Interviewer: The target is a putative oxidoreductase from Pseudomonadota: MLNALEGVSLQAVKEVFATNTLGTIAMTQAVLPQFRQRRSGVIVNITSAVTLKPLPLLAAYTASKAAVNAFTESLAIELKPFNIRVGLILPGRAPATRFGENAQRIMGDIPAEYAELSQQIFNEMRNDSARVTYPIDVAKAVWHVVNDPNAPMRLPAGEDALHMAGTN

The starting minibinder is: MTAEEILEELEALFSKYPFENIQLVRVDNDDDGSPPIRVFVRDPDGDKVRVPLRSNDDDDIDALEEVLRRRRRRR

Predicted starting complex, target first:
Amino acid sequence: MLNALEGVSLQAVKEVFATNTLGTIAMTQAVLPQFRQRRSGVIVNITSAVTLKPLPLLAAYTASKAAVNAFTESLAIELKPFNIRVGLILPGRAPATRFGENAQRIMGDIPAEYAELSQQIFNEMRNDSARVTYPIDVAKAVWHVVNDPNAPMRLPAGEDALHMAGTN
Amino acid sequence: MTAEEILEELEALFSKYPFENIQLVRVDNDDDGSPPIRVFVRDPDGDKVRVPLRSNDDDDIDALEEVLRRRRRRR
Repeated sequence: MLNALEGVSLQAVKEVFATNTLGTIAMTQAVLPQFRQRRSGVIVNITSAVTLKPLPLLAAYTASKAAVNAFTESLAIELKPFNIRVGLILPGRAPATRFGENAQRIMGDIPAEYAELSQQIFNEMRNDSARVTYPIDVAKAVWHVVNDPNAPMRLPAGEDALHMAGTN
Repeated sequence: MTAEEILEELEALFSKYPFENIQLVRVDNDDDGSPPIRVFVRDPDGDKVRVPLRSNDDDDIDALEEVLRRRRRRR
């Protein structure tokens, strides 16, 4: 969902949270009894690099993903006695083909008062297309978290995500 | 399954589904020394699509489906 907050219905915000936040919590709840009994398991939640460096037009989306960051970090503390690890992968944006499919339609829905901002943001996204997150970047980050107990709690995945995290 | 094969399967998964719809869980099992990775994908409609990467399908899938059935009944 890419829109000014003023242009987003509360129902659309509820749906973003239901998918991104509550969906993640429900899936986690489903596996925890088994993980706790076995005293083993790794849970990897995928959020977003925008939770490290926020962007305009993504307020509700960013909030829903930041809630998962906080949920996961709190959960890590309470699951440690059961030998259950949790981690976060923060990808950047997917290659332009997926973004471009919806960009024309999305710009038509943004309130006219935000048109200059929206055009600037879309232009920046097109002009910086060399920095994206590819599926292999996310796959490698997942593999890292699953197999390395010393992996960072928040692991950026993708060249744009690393840039947003400020690691140069 | 080798590490390379697992990475190829994960890459294919992340090419097919939006990143935000994916949660990964790993359950160590005792049968081969390699930890299995189980991937659960939530589509936009809230349904689950499991992609097994060397997992025991029945236990994990049944548990997730039961939780989802309970949530649907409460709605």

Designer: All structures and outcomes here are computed predictions, untested by experiment.

Interviewer: The first mutant combines E11R, P18G, D28E and L68V. Binder Glu11, in helix 1, rests against target Pro135 and Ile136, loop residue Asp28 grazes target Arg38 and Ser40, and the others make no lasting contact. Does it bind more weakly?

Designer: No, predicted binding is about unchanged, so the parent sequence stays. Arg11 keeps the same partners, perhaps because both side chains offer a nonpolar stem, and Glu28 meets target Phe35.

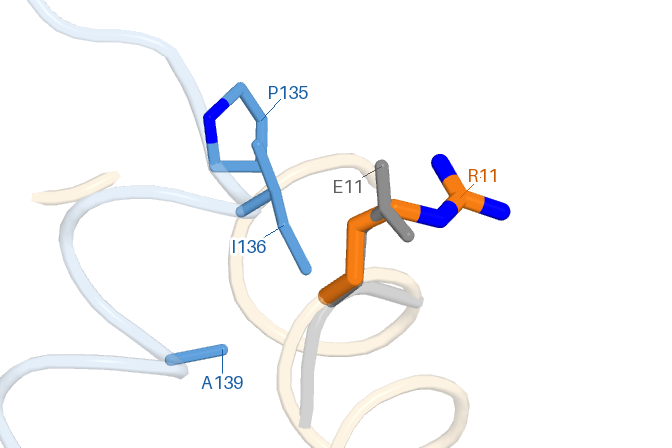
E11R with target Pro135, Ile136 and Ala139, showing the old side chain in gray, the new in orange and target residues in blue. These views use one predicted model apiece and draw its polar contacts as dashes; the text counts only contacts that most of the models share.

Interviewer: Next come F19V, I22V, Q23K and D28S. The binder's loop puts Phe19 against target Pro91, Ala94, Pro135 and Val138, and Ile22 against Ile46. Its strand residue Gln23 hydrogen-bonds to target Thr28 and Asn45. Is this an improvement?

Designer: No, it's a predicted step backward, with no reliable binding arrangement. Valine may be too small to replace the Phe19 ring, though any of the mutations could contribute.

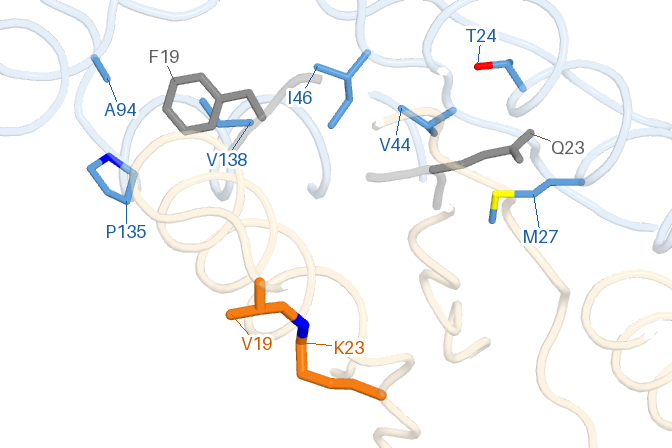
F19V and Q23K overlaid on the earlier pose, with target Met27, Ile46, Pro135 and Val138.

Interviewer: Take L7I, R26L and D43N. Binder Leu7 touches target Ala139, Lys140 and Trp143, Arg26 pairs its backbone with target Val42, and Asp43 has no regular partner. Beneficial, detrimental or neutral?

Designer: Beneficial in the prediction, so this becomes the parent sequence. Ile7 keeps only Trp143, Leu26 just brushes target Phe35 and Val42, and Asn43 stays free. Binder Leu68 gains target Met27, but the contacts don't readily explain the improvement.

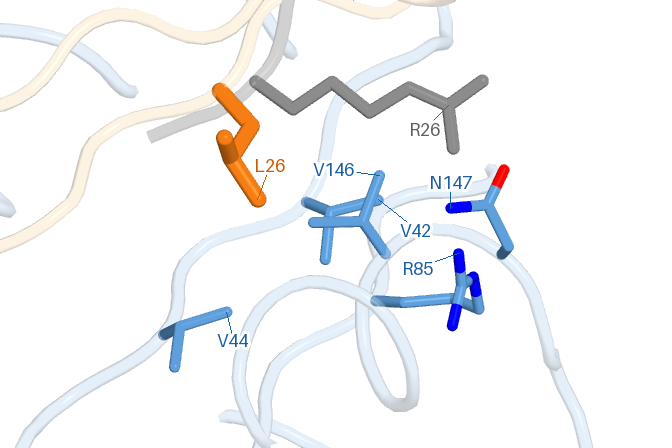
R26L with target Val42, Val44 and Val146.

Interviewer: Now S15A, Y17E, L24G and L64I. Binder Ser15 touches target Pro135, Tyr17 is unengaged, Leu24 skims target Ile43 and Val44, and Leu64 in helix 2 meets target Met27, Ala30 and Val31. Is binding weaker?

Designer: Yes, it's predicted to be weaker, and the binder's placement becomes uncertain. Glycine might loosen the first strand, but its effect isn't isolated.

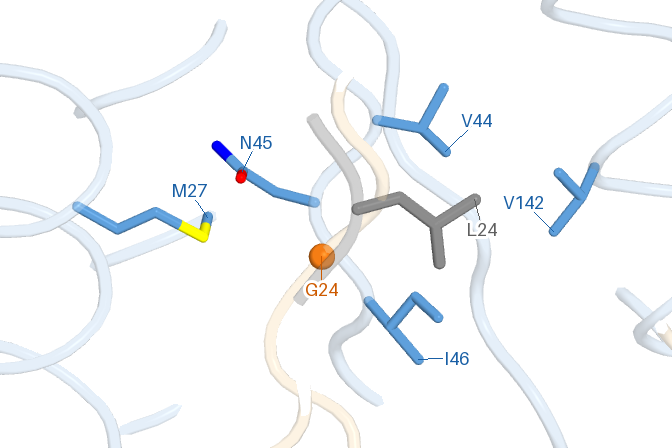
L24G with target Val44, Asn45 and Ile46.

Interviewer: What about I7Q, S15Y, F19A and D60N? Binder Ile7 leans on target Trp143, Ser15 and Phe19 share target Pro135, and Asp60 grazes target Arg38. Does this beat the parent sequence?

Designer: No, it's a large predicted step backward, without a dependable pose. Both mutants that shrink Phe19 lose, suggesting its ring matters, although both carry other mutations.

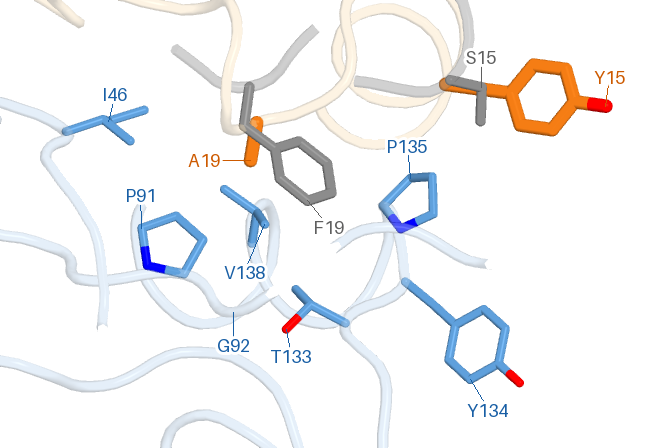
F19A and S15Y with target Pro91, Tyr134, Pro135 and Val138.

Interviewer: Consider I22G, D28E, R38P and L64R. Binder Ile22 sits on target Ile46, Asp28 brushes target Ser40, and Leu64 covers the patch around target Met27. The binder's own Arg38 has no stable contact. Which label fits?

Designer: Detrimental, as modelled, with no clear placement. Proline may disrupt the second strand, while glycine and arginine may sacrifice nonpolar packing.

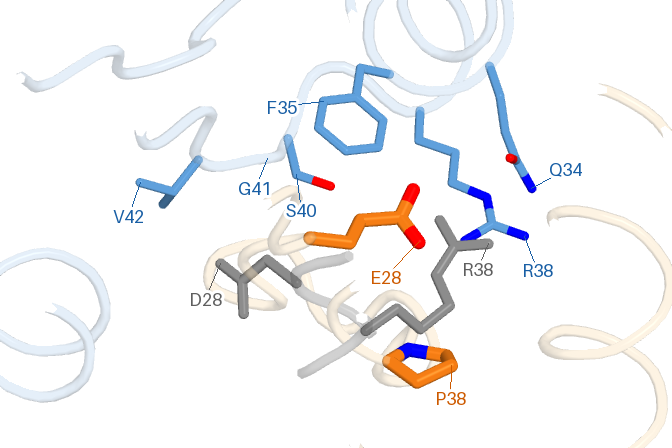
Binder mutations D28E and R38P with target Phe35, Arg38 and Ser40.

Interviewer: A3D alone changes a helix 1 alanine lying against target Trp143. Does it weaken binding?

Designer: No, predicted binding is about the same, and Ala3 stays. Asp3 adds a hydrogen bond to Trp143, perhaps offset by the cost of taking a charge partly out of water.

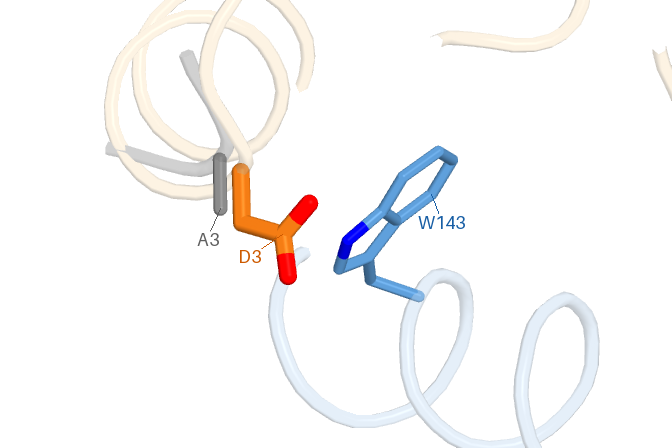
A3D with target Trp143.

Interviewer: Next are L10M, L68R and R75K. Binder Leu10 touches target Ala139 and Val142, Leu68 meets target Met27, and Arg75 is free. An improvement?

Designer: No, it's predicted to be on par, and isn't kept. Met10 also reaches target Trp143, while binder positions 64 and 68 lose Met27. The gain and losses may cancel.

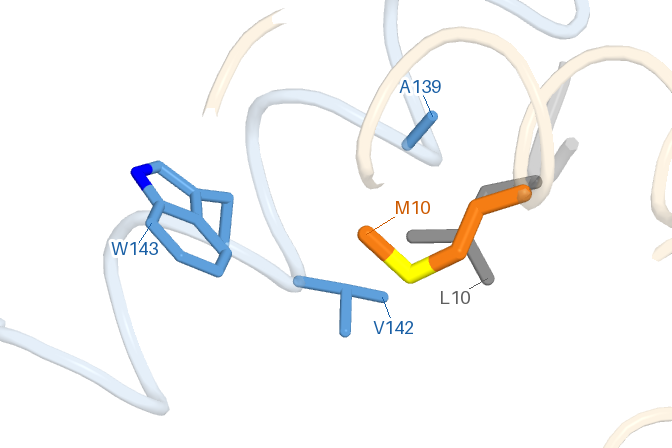
L10M with target Ala139, Val142 and Trp143.

Interviewer: In Q23R, the original glutamine now only skims target Thr19, Gly23, Thr24, Met27 and Val44. How would you label it?

Designer: Detrimental, by prediction. Arginine hydrogen-bonds to Thr24 and the Thr19 backbone, but binder Phe14 loses target Ile46. Accommodating the longer, charged side chain may cost more than those bonds return.

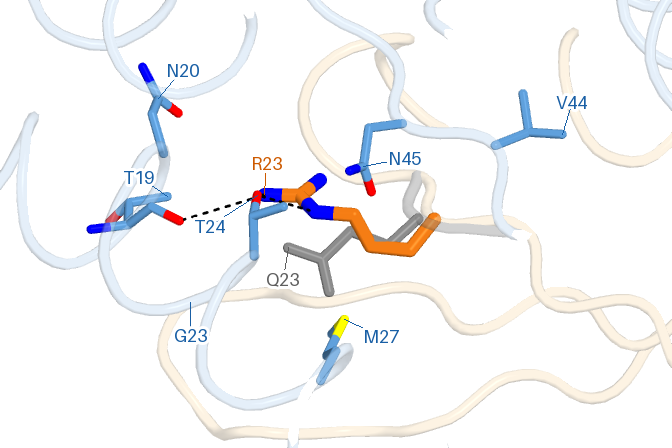
Q23R with target Thr19, Thr24 and Met27.

Interviewer: Now E11R, L24Q, V27F and K48R. Binder Glu11 touches target Pro135 and Ile136, Leu24 grazes target Ile43 and Val44, Val27 brushes target Phe35, and Lys48 in strand 3 lacks a partner. Is this a weaker binder?

Designer: No, it's predicted to be far stronger, and becomes the parent sequence. The pose shifts. Gln24 hydrogen-bonds to target Thr28 and Asn45, while Phe27 pairs backbones with target Val42 and rests on Val146. Arg48 bonds to the target's Thr19 backbone, and Arg11 keeps the old contacts.

Binder Gln23 also gains bonds to target Asn20, Lys65 and the Ile46 backbone. The first strand seems to slide by one residue, better matching polar and nonpolar partners, but no single mutation can take the credit.

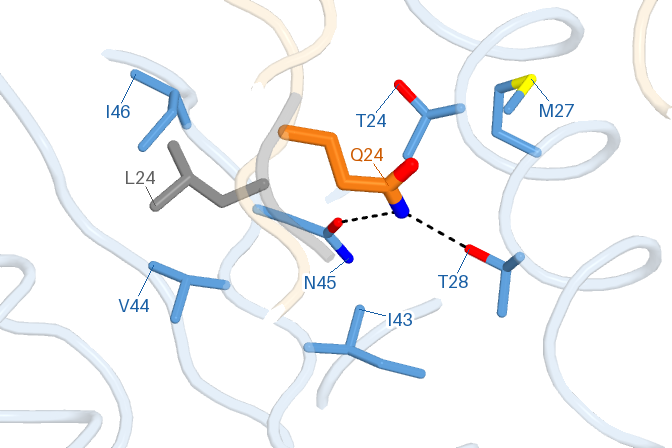
L24Q with target Thr28, Ile43 and Asn45.

Interviewer: Take F14Y, A63M and L64F. Binder Phe14 nestles against target Pro135, Val138, Ala139 and Val142, Ala63 is unengaged, and Leu64 now skims target Gly23 and Ala26. Is this better?

Designer: No, the prediction is far worse. Tyr14 loses Ala139 and Val142, although Phe64 reaches target Met27 and Met63 grazes target Ala30 and Val31. One plausible cause is a hydroxyl that suits the nonpolar patch poorly.

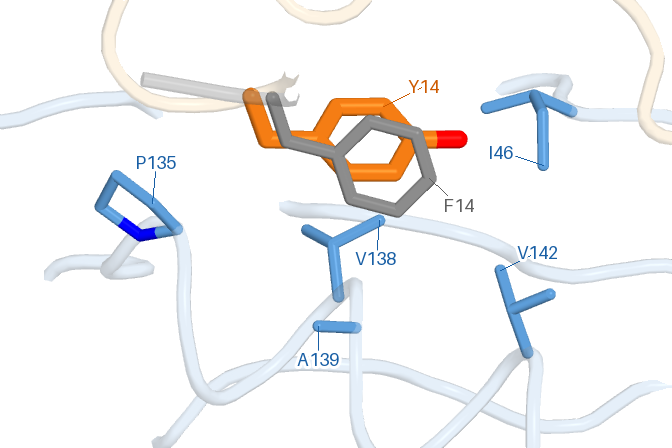
F14Y with target Pro135, Val138, Ala139 and Val142.

Interviewer: D28E comes alone this time. Binder Asp28 now touches target Phe35 and forms a salt bridge with target Arg38. Beneficial, detrimental or neutral?

Designer: Detrimental, as computed. Glutamate keeps both interactions, but binder Phe19, Glu20 and Gln23 lose target Tyr134, Tyr61 and Asn20, respectively. The extra length may nudge this pose out of alignment.

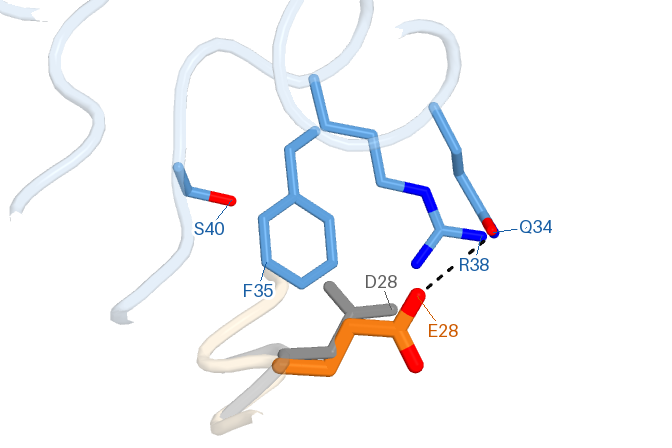
D28E with target Phe35 and Arg38.

Interviewer: E9K reverses a helix 1 charge that has no sustained target contact. Does binding weaken?

Designer: Yes, predicted binding is far weaker. Lys9 is also unengaged, yet binder Glu20 loses target Tyr61, and Gln23 loses target Asn20 and Lys65. Local contacts don't explain this, though altered charge balance might.

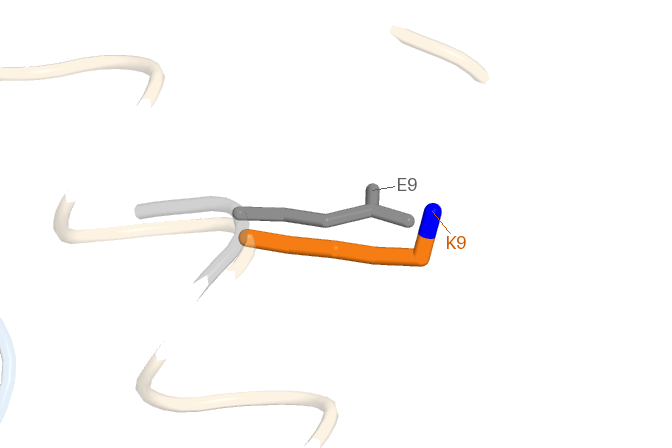
E9K, with no target residue close enough to draw.

Interviewer: Next come A3V, L10I and N29Q. Binder Ala3 meets target Trp143, Leu10 meets target Ala139 and Val142, and loop residue Asn29 brushes target Ser40. An improvement?

Designer: No, a large predicted step backward. Val3 and Ile10 keep those partners and Gln29 bonds to target Arg38, but binder Phe14 loses Ala139 and Val142. Valine and isoleucine branch near the backbone, which may disturb how the helix sits.

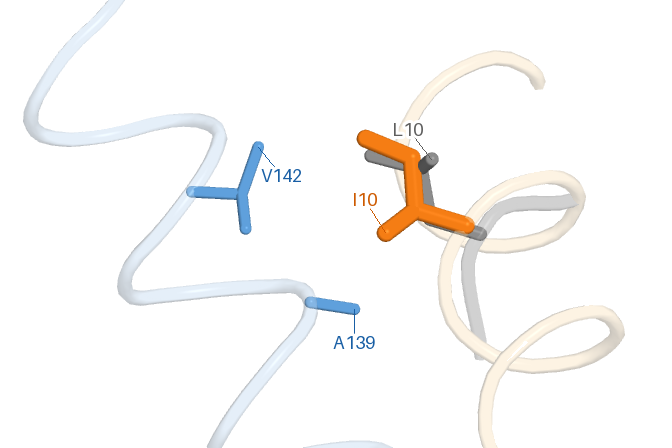
L10I with target Ala139 and Val142.

Interviewer: P44D replaces a binder loop proline with no regular target partner. Which label applies?

Designer: Beneficial in the prediction, making it the parent sequence. Asp44 is also unengaged, while binder Gln23 loses target Lys65 and Gln24 loses target Ile43. The contacts offer no explanation, but loop flexibility or charge could matter.

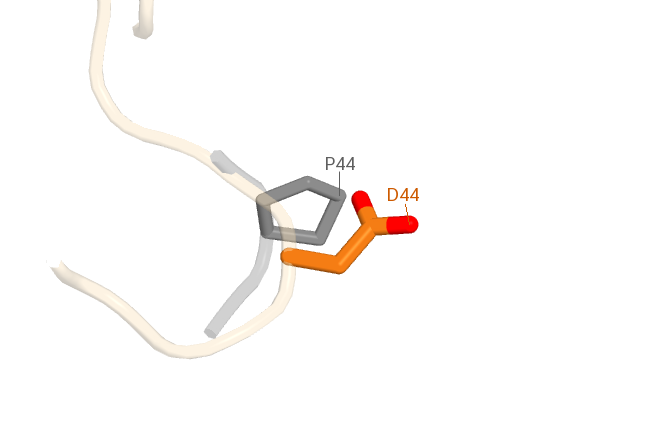
P44D, with no target residue near enough to show.

Interviewer: A3D returns in this background, where binder Ala3 still touches target Trp143. Is binding weaker?

Designer: No, predicted binding is again about unchanged, so Ala3 stays. Asp3 hydrogen-bonds to Trp143 while binder Leu10 loses target Val142. That bond seems to bring little net benefit.

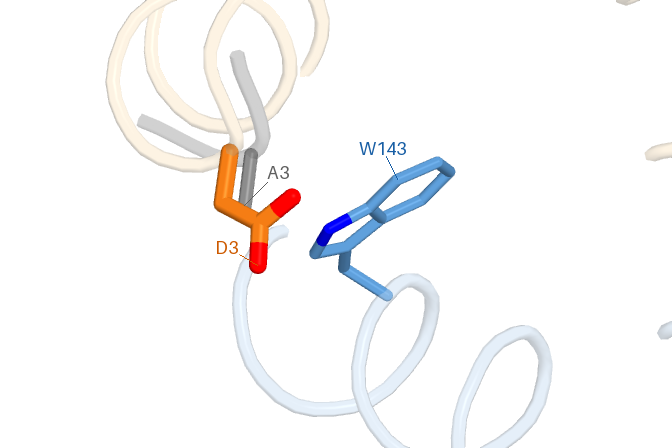
A3D beside target Trp143.

Interviewer: Which design is best overall?

Designer: The one carrying L7I, E11R, L24Q, R26L, V27F, D43N, P44D and K48R, predicted to bind far better than the start: MTAEEIIEELRALFSKYPFENIQQVLFDNDDDGSPPIRVFVRNDDGDRVRVPLRSNDDDDIDALEEVLRRRRRRR

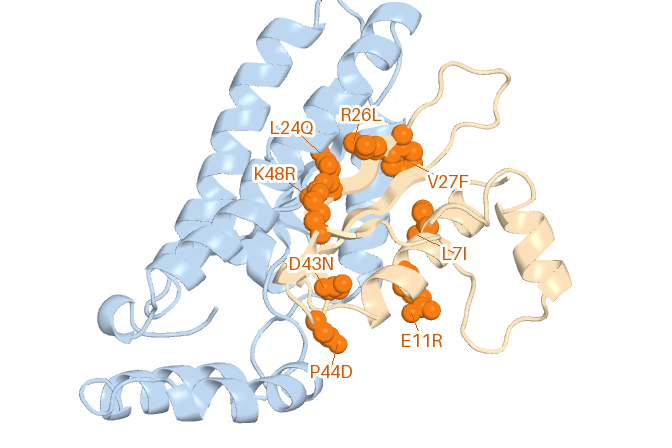
The final complex, with the target pale blue, the binder pale orange and side chains that differ from the start as orange spheres.

Interviewer: What does this target want from a binder?

Designer: The predictions favor a nonpolar face against the target helix from Pro135 to Trp143, with binder Ala3, Ile6, Ile7 and Leu10 beside the rings of Phe14 and Phe19. They also favor a strand pairing with the backbone of target Val42, Val44 and Ile46. There, binder Gln23 and Gln24 supply hydrogen bonds, while Val25, Leu26 and Phe27 cover nonpolar surface. Short, acidic Asp28 meets target Arg38, and Arg48 bonds to target Gly23 and Thr24.

They disfavor arginine at binder position 23, lysine at 9 and, in the later pose, glutamate at 28, while preferring aspartate to proline at 44. Combined mutants caution, less directly, against shrinking Phe19, tyrosine at 14, glycine or proline in or beside the strands, and valine at 3 with isoleucine at 10. An extra hydrogen bond alone doesn't ensure better predicted binding.